A binder for this site on a bacterial type II toxin of the RelE/ParE family faced two kinds of chemistry side by side. A helix and a neighbouring strand presented aliphatic side chains that could be shielded from water, while the surrounding surface carried arginine, lysine and histidine, whose polar groups are costly to bury without partners. The variants of a 94-residue minibinder compared here met that mixed surface in different ways.

Target sequence: MNFGVRTTPEADAQVRAIDGWWRQHRTAAPALFFDELEAAFSLISHAPDLGHSYRRSPIAGTRRVLLPRTRYHVYYVPLDGVVVVLAVWYAKRGNGPPLRLL

Starting binder: KKNYKIIKSSGVTLKELEKAGFEFLKEFYKDGGKVIFNDEDPDNDDYPKNDKYFTLSDVALMFAFWYHKKYGVFVFSKLEDAKEFMRDIIKEYQ

Folding the sequences together gives this model.
Amino acid sequence: MNFGVRTTPEADAQVRAIDGWWRQHRTAAPALFFDELEAAFSLISHAPDLGHSYRRSPIAGTRRVLLPRTRYHVYYVPLDGVVVVLAVWYAKRGNGPPLRLL
Amino acid sequence: KKNYKIIKSSGVTLKELEKAGFEFLKEFYKDGGKVIFNDEDPDNDDYPKNDKYFTLSDVALMFAFWYHKKYGVFVFSKLEDAKEFMRDIIKEYQ
Repeated sequence: MNFGVRTTPEADAQVRAIDGWWRQHRTAAPALFFDELEAAFSLISHAPDLGHSYRRSPIAGTRRVLLPRTRYHVYYVPLDGVVVVLAVWYAKRGNGPPLRLL
Repeated sequence: KKNYKIIKSSGVTLKELEKAGFEFLKEFYKDGGKVIFNDEDPDNDDYPKNDKYFTLSDVALMFAFWYHKKYGVFVFSKLEDAKEFMRDIIKEYQ
């Protein structure tokens, strides 16, 4: 089964900012964040229940996956045939991201 | 003995999956990885500072990513099955 993957405006802005920063400041592996993000989108598209439940979310059914080398979490919620990416957030930030569908 | 629900259409036998699990762990430990078996919420303040520490849930997901990159398939559809598999493979590896 293959779910369509969409991002909220907030998640899209976060992705652009992180990828830009990564490419500028991690020149030994400038594509690493984007490559890990693409793999995570593939995972949540094919197996949305593999992500860890995130019960602190105001949105029921929120899950997240760790990007193992860059240590960002991808927060998402599976809906009716679509996965909505809610945030991309550094795992060691000390607080979770604000989460909303829009 | 083994209660993991493997995605049937994957075509993967348990023996093939166990071999891959050992290959993954060999690489994981060679890179200095360490597993935290108390699978607590990773966003609490007690999260380890060292980038070599991973919860069992993290390691199970890392294996799923690794397997898919190498063989083109996802073997598990649910986290709990992937975690139980990884727990068993880690125990056997030691």

All structures and changes in binding described below were predicted by computation, and none was measured. Each step was made on the best design so far, the incumbent, and judged against it. Residues belong to the binder unless identified as the target's.

## Step 1: K78→N

The model output for K78→N was essentially unaltered binding. Lysine and asparagine alike only grazed target D49 and L50 from this loop position, suggesting that the positive charge contributed little at this stage. The starting design remained the incumbent.

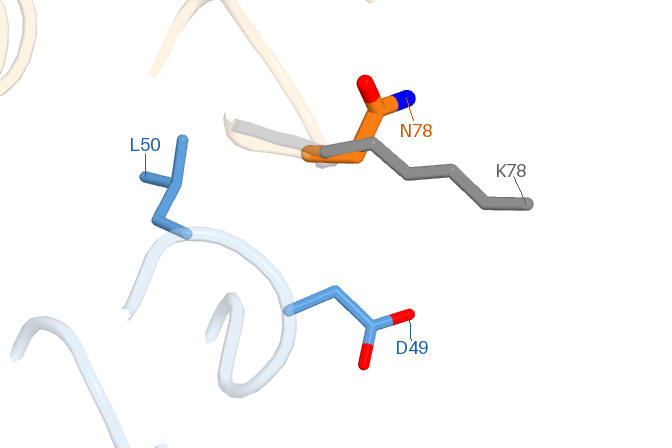
K78→N beside target D49 and L50, with the old side chain in gray, the new one in orange and target residues in blue. Here and below, any dashes link polar atoms that lie close in one sampled model; only those that persist from model to model count as bonds in the text.

## Step 2: P42→E

P42→E seemed to enhance predicted affinity. The loop proline had made only marginal contact with target R64, whereas glutamate rested against target H52. Further along the chain, Y47 gained contacts with target L66, H73 and A91. Removing proline's backbone constraint may have let the whole segment settle against the surface. This variant became the incumbent.

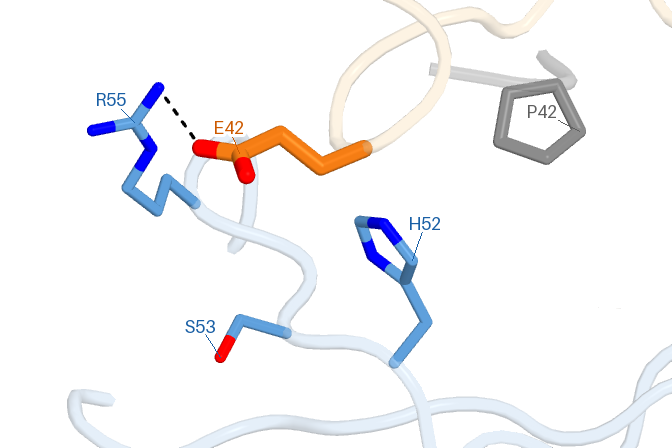
P42→E with target H52, S53 and R55, the old binder superimposed on the new pose.

## Step 3: D45→V

With D45→V, computed affinity was diminished versus the incumbent. In helix 2, aspartate had formed a hydrogen bond to target Y54 and a salt bridge with target R56, and had touched target N95. Valine, whose side chain can make neither polar interaction, found no stable contact. Y47 also left target L66, and the backbone hydrogen bond from D51 to target R71 disappeared. D45 was kept.

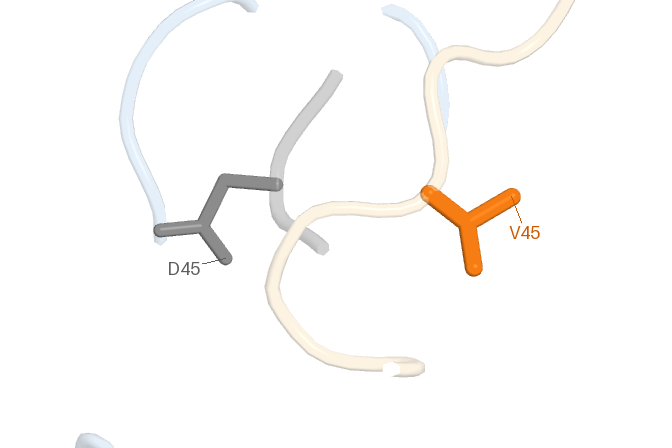
D45→V, the old binder superimposed on the new pose, with no target residue near enough to draw.

## Step 4: Y47→K + N50→W

Applied to the incumbent, Y47→K + N50→W yielded a looser predicted binder. The tyrosine in helix 2 had lain against target L66, H73 and A91; lysine gave up these contacts and brought a positive charge close to target R64. The loop tryptophan merely brushed target R71. Lost packing and charge repulsion were plausible causes, although the substitutions were not separated, and neither was kept.

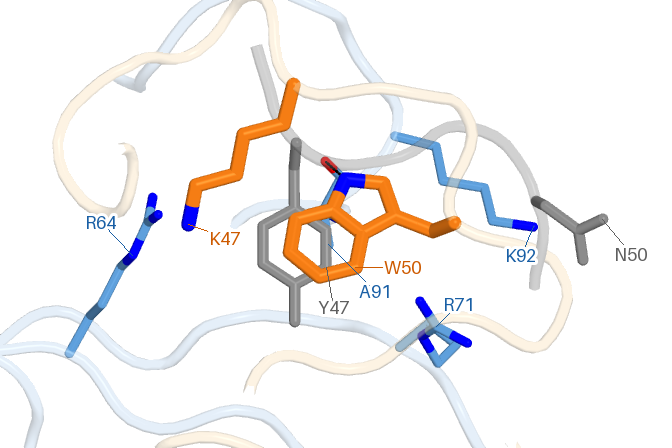
Y47→K + N50→W with target R64, R71, A91 and K92, the old binder superimposed on the new pose.

## Step 5: D58→M

For D58→M, the model returned greatly impaired binding. Both side chains reached target L66 from helix 3, so the more hydrophobic one gained no new partner. Elsewhere, D43 lost its hydrogen bond to the backbone of target R55, and D45 parted from target Y54 and N95. The local contact did not explain so large a penalty, which may have been indirect. Aspartate stayed.

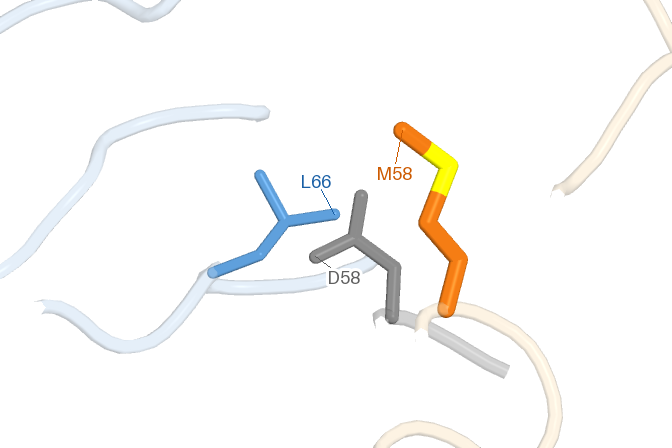
D58→M beside target L66.

## Step 6: D51→S + L79→I

D51→S + L79→I appeared to diminish modelled affinity. Serine preserved the loop's backbone hydrogen bond to target R71 but lacked the charge for the salt bridge with target K92. In helix 4, isoleucine held on to target D49 and L50 but no longer reached target H52. Y47 also lost its packing. Gains elsewhere, including a hydrogen bond from S57 to target H52, evidently did not compensate, and the pair was dropped.

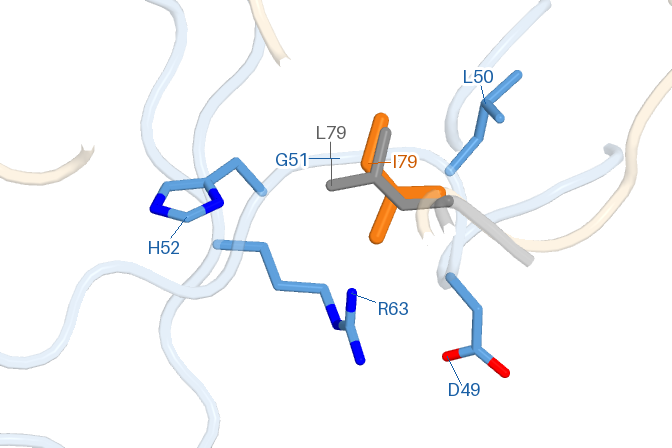
L79→I with target D49, L50, G51, H52 and R63.

## Step 7: D45→Y + V75→I

After D45→Y + V75→I, predicted affinity stood below the incumbent's. Like valine before it, tyrosine at 45 forfeited the interactions with target Y54, R56 and N95, while loop position 75 had no lasting target contact in either form. Together with step 3, this pointed to a preference for a carboxylate at 45, though an effect of V75→I could not be excluded. The incumbent was unchanged.

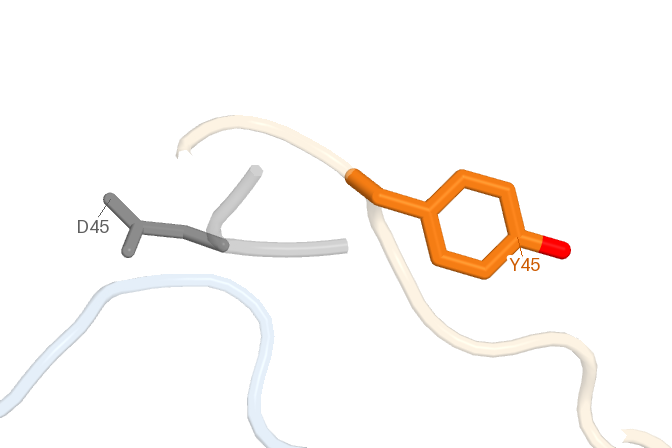
D45→Y, the old binder superimposed on the new pose, with no target residue within drawing range.

## Step 8: F76→I

F76→I produced a binder expected to hold the target more loosely. The loop phenylalanine had only skimmed target A47 and L50, and isoleucine skimmed the latter alone. Such faint contacts hardly explained the result; the ring may instead have supported the binder's own structure. F76 was retained.

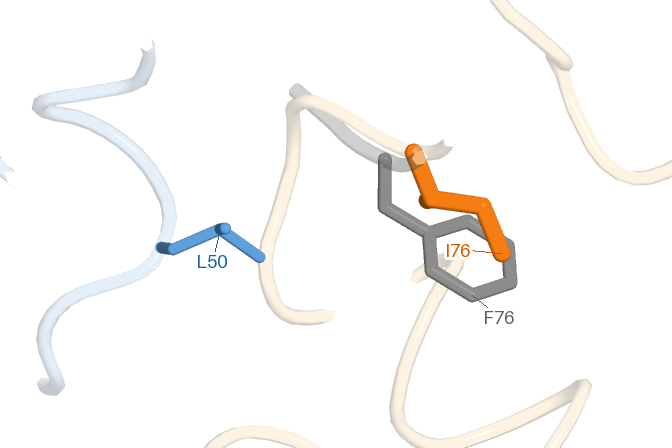
F76→I beside target L50.

## Step 9: S57→H

The model output for S57→H was impaired binding. Either residue contacted target H52 from helix 3. K78 gained a salt bridge with target D49, but D51 lost its backbone hydrogen bond to target R71. Accommodating the larger ring may have shifted the binder, helping one edge of the interface at the expense of another. Serine was kept.

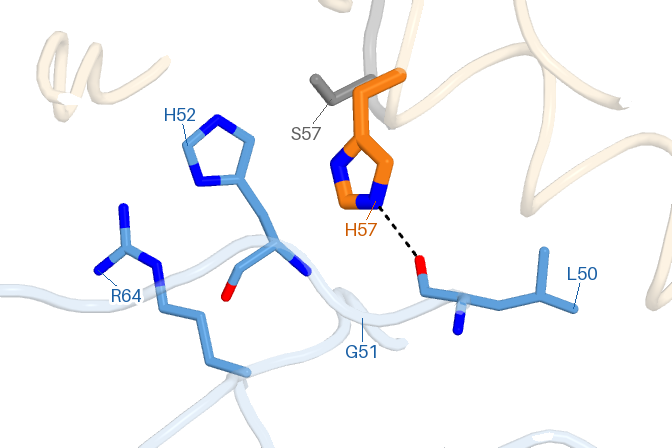
S57→H with target L50, G51, H52 and R64.

## Step 10: D51→I + F54→S

D51→I + F54→S seemed to diminish predicted affinity sharply. In the incumbent, D51 had bonded to target R71 and K92, and F54 in strand 2 had covered target L66 and R71. The variant could not be placed reliably on the target, so its contacts were unknown. Removing a salt-bridging charge and an aromatic face together probably cost too much, and both substitutions were discarded.

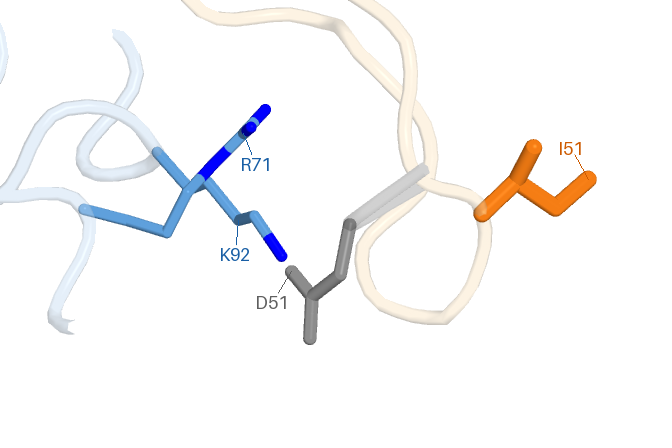
D51→I with target R71 and K92, the variant superimposed on the earlier design's pose.

## Step 11: N44→L + A82→L

With N44→L + A82→L, computed affinity fell relative to the incumbent. Loop position 44 remained at the fringe of target R64, while L82 in helix 4 made fuller contact with target L50 than alanine had. However, backbone hydrogen bonds were lost from K49 to target K92 and from D51 and Y53 to target R71. The added nonpolar contact apparently did not repay them, and the pair was set aside.

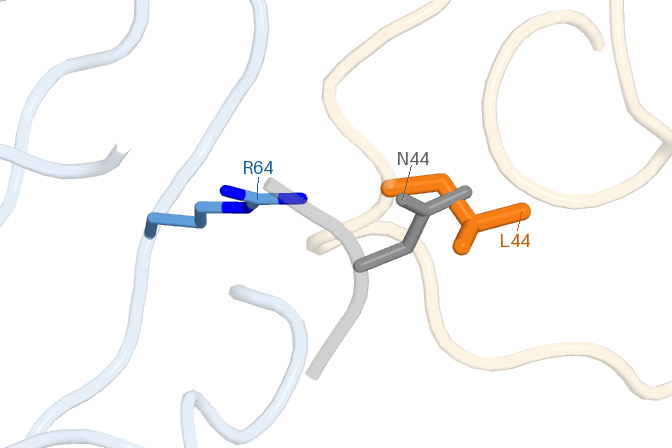
N44→L beside target R64.

## Step 12: D43→Y

Applied to the incumbent, D43→Y yielded a far looser binder in the prediction. This loop aspartate had been closely engaged, with a salt bridge to target R55, a hydrogen bond to that residue's backbone, and another from its own backbone to target R56. Tyrosine simply leaned on target R56, and the nearby E42 and D45 lost contacts too. A compact acid seemed to organize this stretch against the arginines, and D43 stayed.

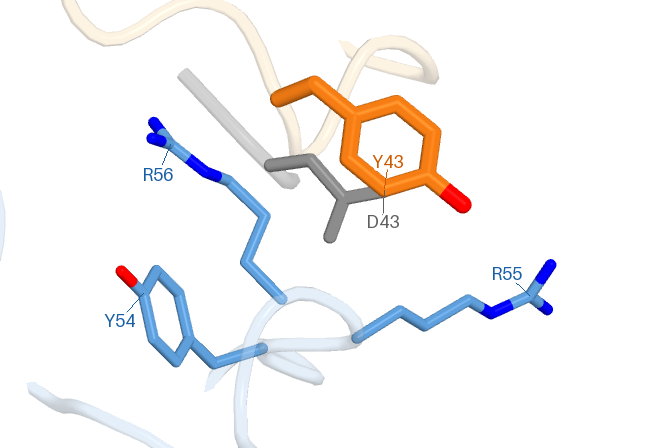
D43→Y with target Y54, R55 and R56.

## Step 13: D58→Y + M62→I

For D58→Y + M62→I, the model indicated severely impaired binding. The original helix 3 residues had met target L66 and P68, respectively, but no trustworthy bound arrangement emerged for the variant. The result agreed with step 5 in suggesting that position 58 tolerated large, uncharged replacements poorly, although the β-branched isoleucine could also have contributed. Neither was carried forward.

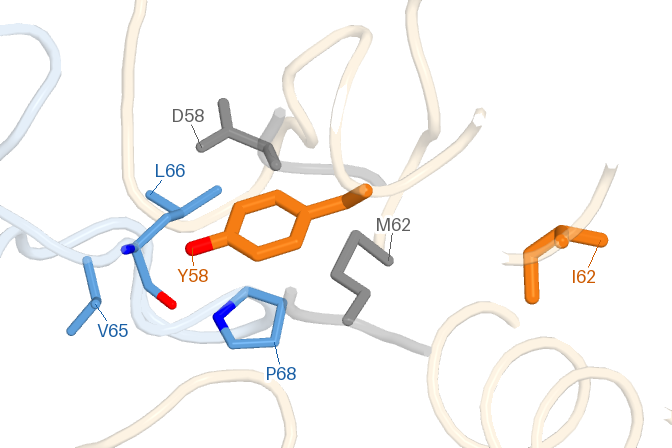
D58→Y + M62→I with target V65, L66 and P68, the variant superimposed on the earlier design's pose.

## Step 14: P48→Y + F65→L

P48→Y + F65→L appeared to enhance modelled affinity. The proline in helix 2 had scarcely reached target R71 and K92. Tyrosine instead settled on target L66, H73 and A91, the patch that Y47 had reached in step 2, and Y47 withdrew from target L66. In helix 3, leucine kept contact with target A39 and L43 but gave up target A40.

D41 gained a salt bridge with target R56 and N50 a backbone hydrogen bond to target R71, while D45 released target Y54 and N95. The new aromatic contact was a plausible source of the benefit, but neither substitution was tested alone. Both entered the incumbent.

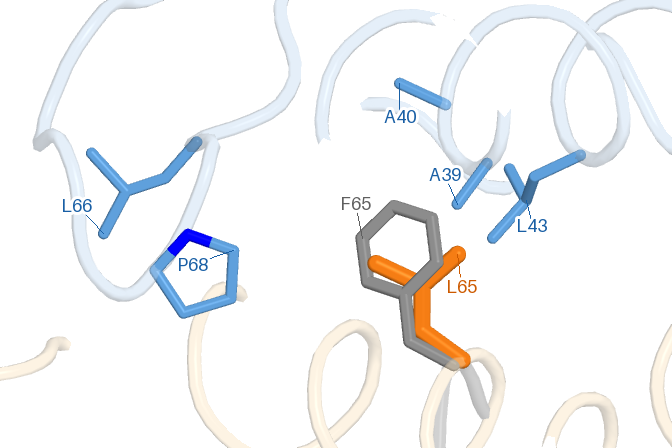
F65→L with target A39, A40, L43, L66 and P68.

## Step 15: E42→Y

With E42→Y, predicted affinity remained at about the incumbent's level. Tyrosine stayed against target H52 and exchanged glutamate's hydrogen bond there for packing and hydrogen bonding with target R64. That such different side chains served comparably fitted the idea that step 2 owed something to the removal of proline. E42 was kept.

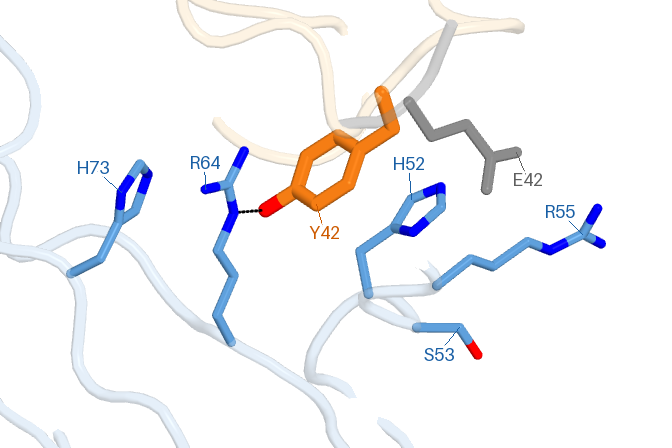
E42→Y with target H52, S53, R55, R64 and H73.

## Step 16: D41→E

D41→E yielded a binder computed to be roughly equivalent to the incumbent. The longer acid lost this loop position's salt bridge with target R56, but D45 took up that arginine. D43 paired with target R55 while letting go of target Y54 and R56. The neighbouring acids thus seemed able to redistribute their partners at little net cost. D41 remained.

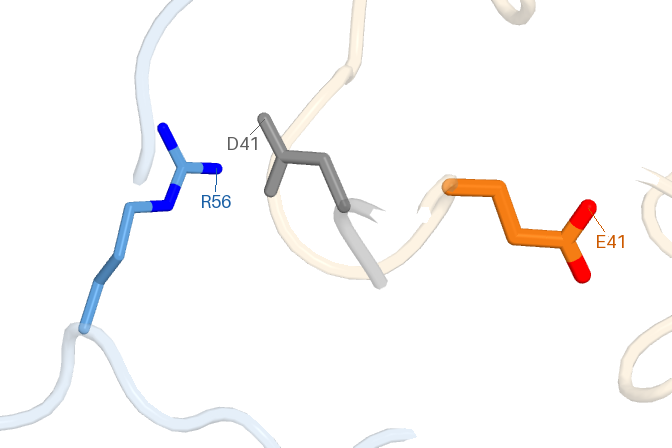
D41→E beside target R56.

## Step 17: L61→F

The model output for L61→F was improved binding. From helix 3, leucine had contacted target L43, L50 and V65; phenylalanine kept these and extended to target A40 and I44. The larger ring probably filled the nonpolar space between the target's helix and strand more completely. Meanwhile, D43 traded hydrogen bonding with target R56 for a bond to target H52, and F74 left target S42. The variant became the incumbent.

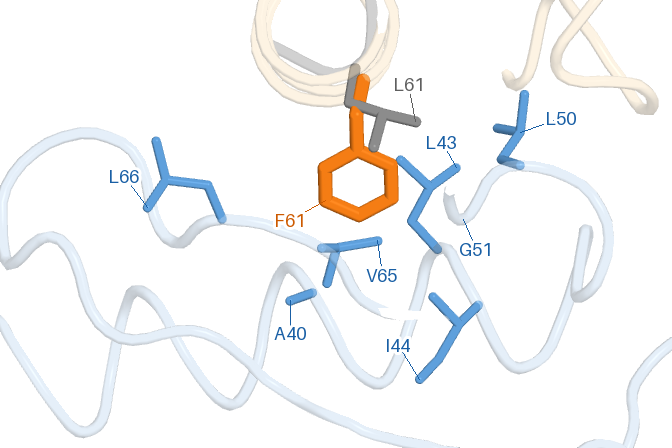
L61→F among target A40, L43, I44, L50 and V65.

## Step 18: Y48→F + L79→T

Y48→F + L79→T seemed to lower computed affinity. Without its hydroxyl, the ring at 48 retained target H73 and A91 but contacted target R64 in place of target L66. Threonine added a hydrogen bond to the backbone of target L50 yet, like isoleucine in step 6, failed to reach target H52. Leucine's shape may have suited that position better than a β-branched residue, although both tests included a second substitution. The pair was not adopted.

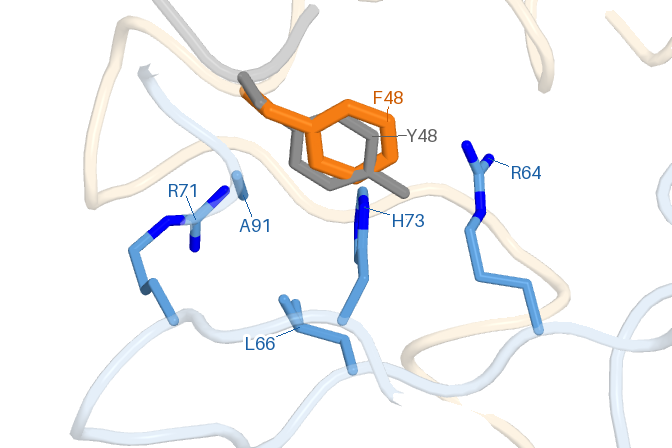
Y48→F with target R64, L66, R71, H73 and A91.

## Step 19: I7→L + Y53→F

After I7→L + Y53→F, predicted affinity was diminished versus the incumbent. Loop position 7 lost a glancing contact with target H46, while position 53 in strand 2 kept its backbone hydrogen bond to target R71. Elsewhere, Y48 left target L66 and S57 left target H52, although D43 and D45 regained hydrogen bonds. These mixed changes offered no clear explanation, and the incumbent stood.

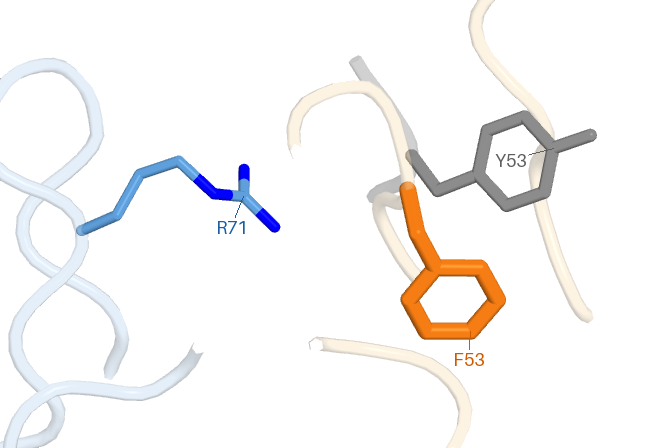
Y53→F beside target R71.

## The resulting design

The best design carried P42→E + P48→Y + L61→F + F65→L and was predicted to bind far better than the start, with a confidently modelled interface.

Final binder: KKNYKIIKSSGVTLKELEKAGFEFLKEFYKDGGKVIFNDEDEDNDDYYKNDKYFTLSDVAFMFALWYHKKYGVFVFSKLEDAKEFMRDIIKEYQ

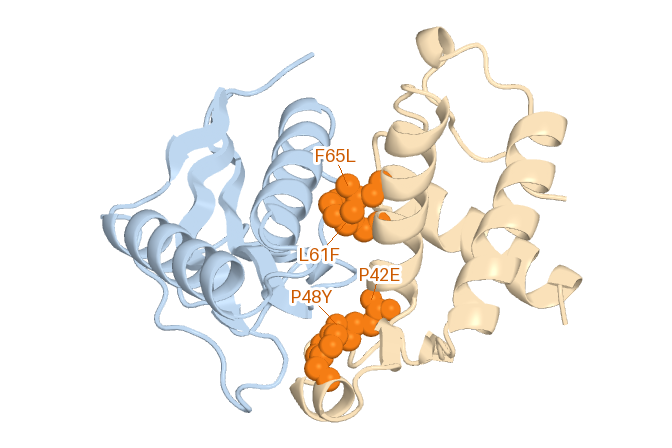
The whole final complex, with the target in pale blue, the binder in pale orange and the side chains that differ from the start as orange spheres.

The predictions favored a binder that covered the target's nonpolar surface with well-fitted hydrophobic side chains. Phenylalanine suited position 61, among target A40, L43, I44, L50 and V65, flanked by M62, L65, F74 and L79. A tyrosine on target L66, H73 and A91 accompanied improvement whether it came from position 47 or 48, and F54 covered the adjoining surface.

For the basic surroundings, the predictions favored aspartate at 43 and 45, near target R55, R56 and R64, and probably at 51, opposite target K92. Backbone hydrogen bonds from N50, D51 and Y53 to target R71 completed that edge. Positions 41, 42 and 78 allowed some variation, although proline at 42 was less suitable. The changes to avoid were hydrophobic or aromatic replacements of D43, D45 or D58, added bulk at S57, and loss of the ring at F76. On the weaker evidence of paired substitutions, the predictions also disfavored a positive charge near target R64 and β-branching at position 79.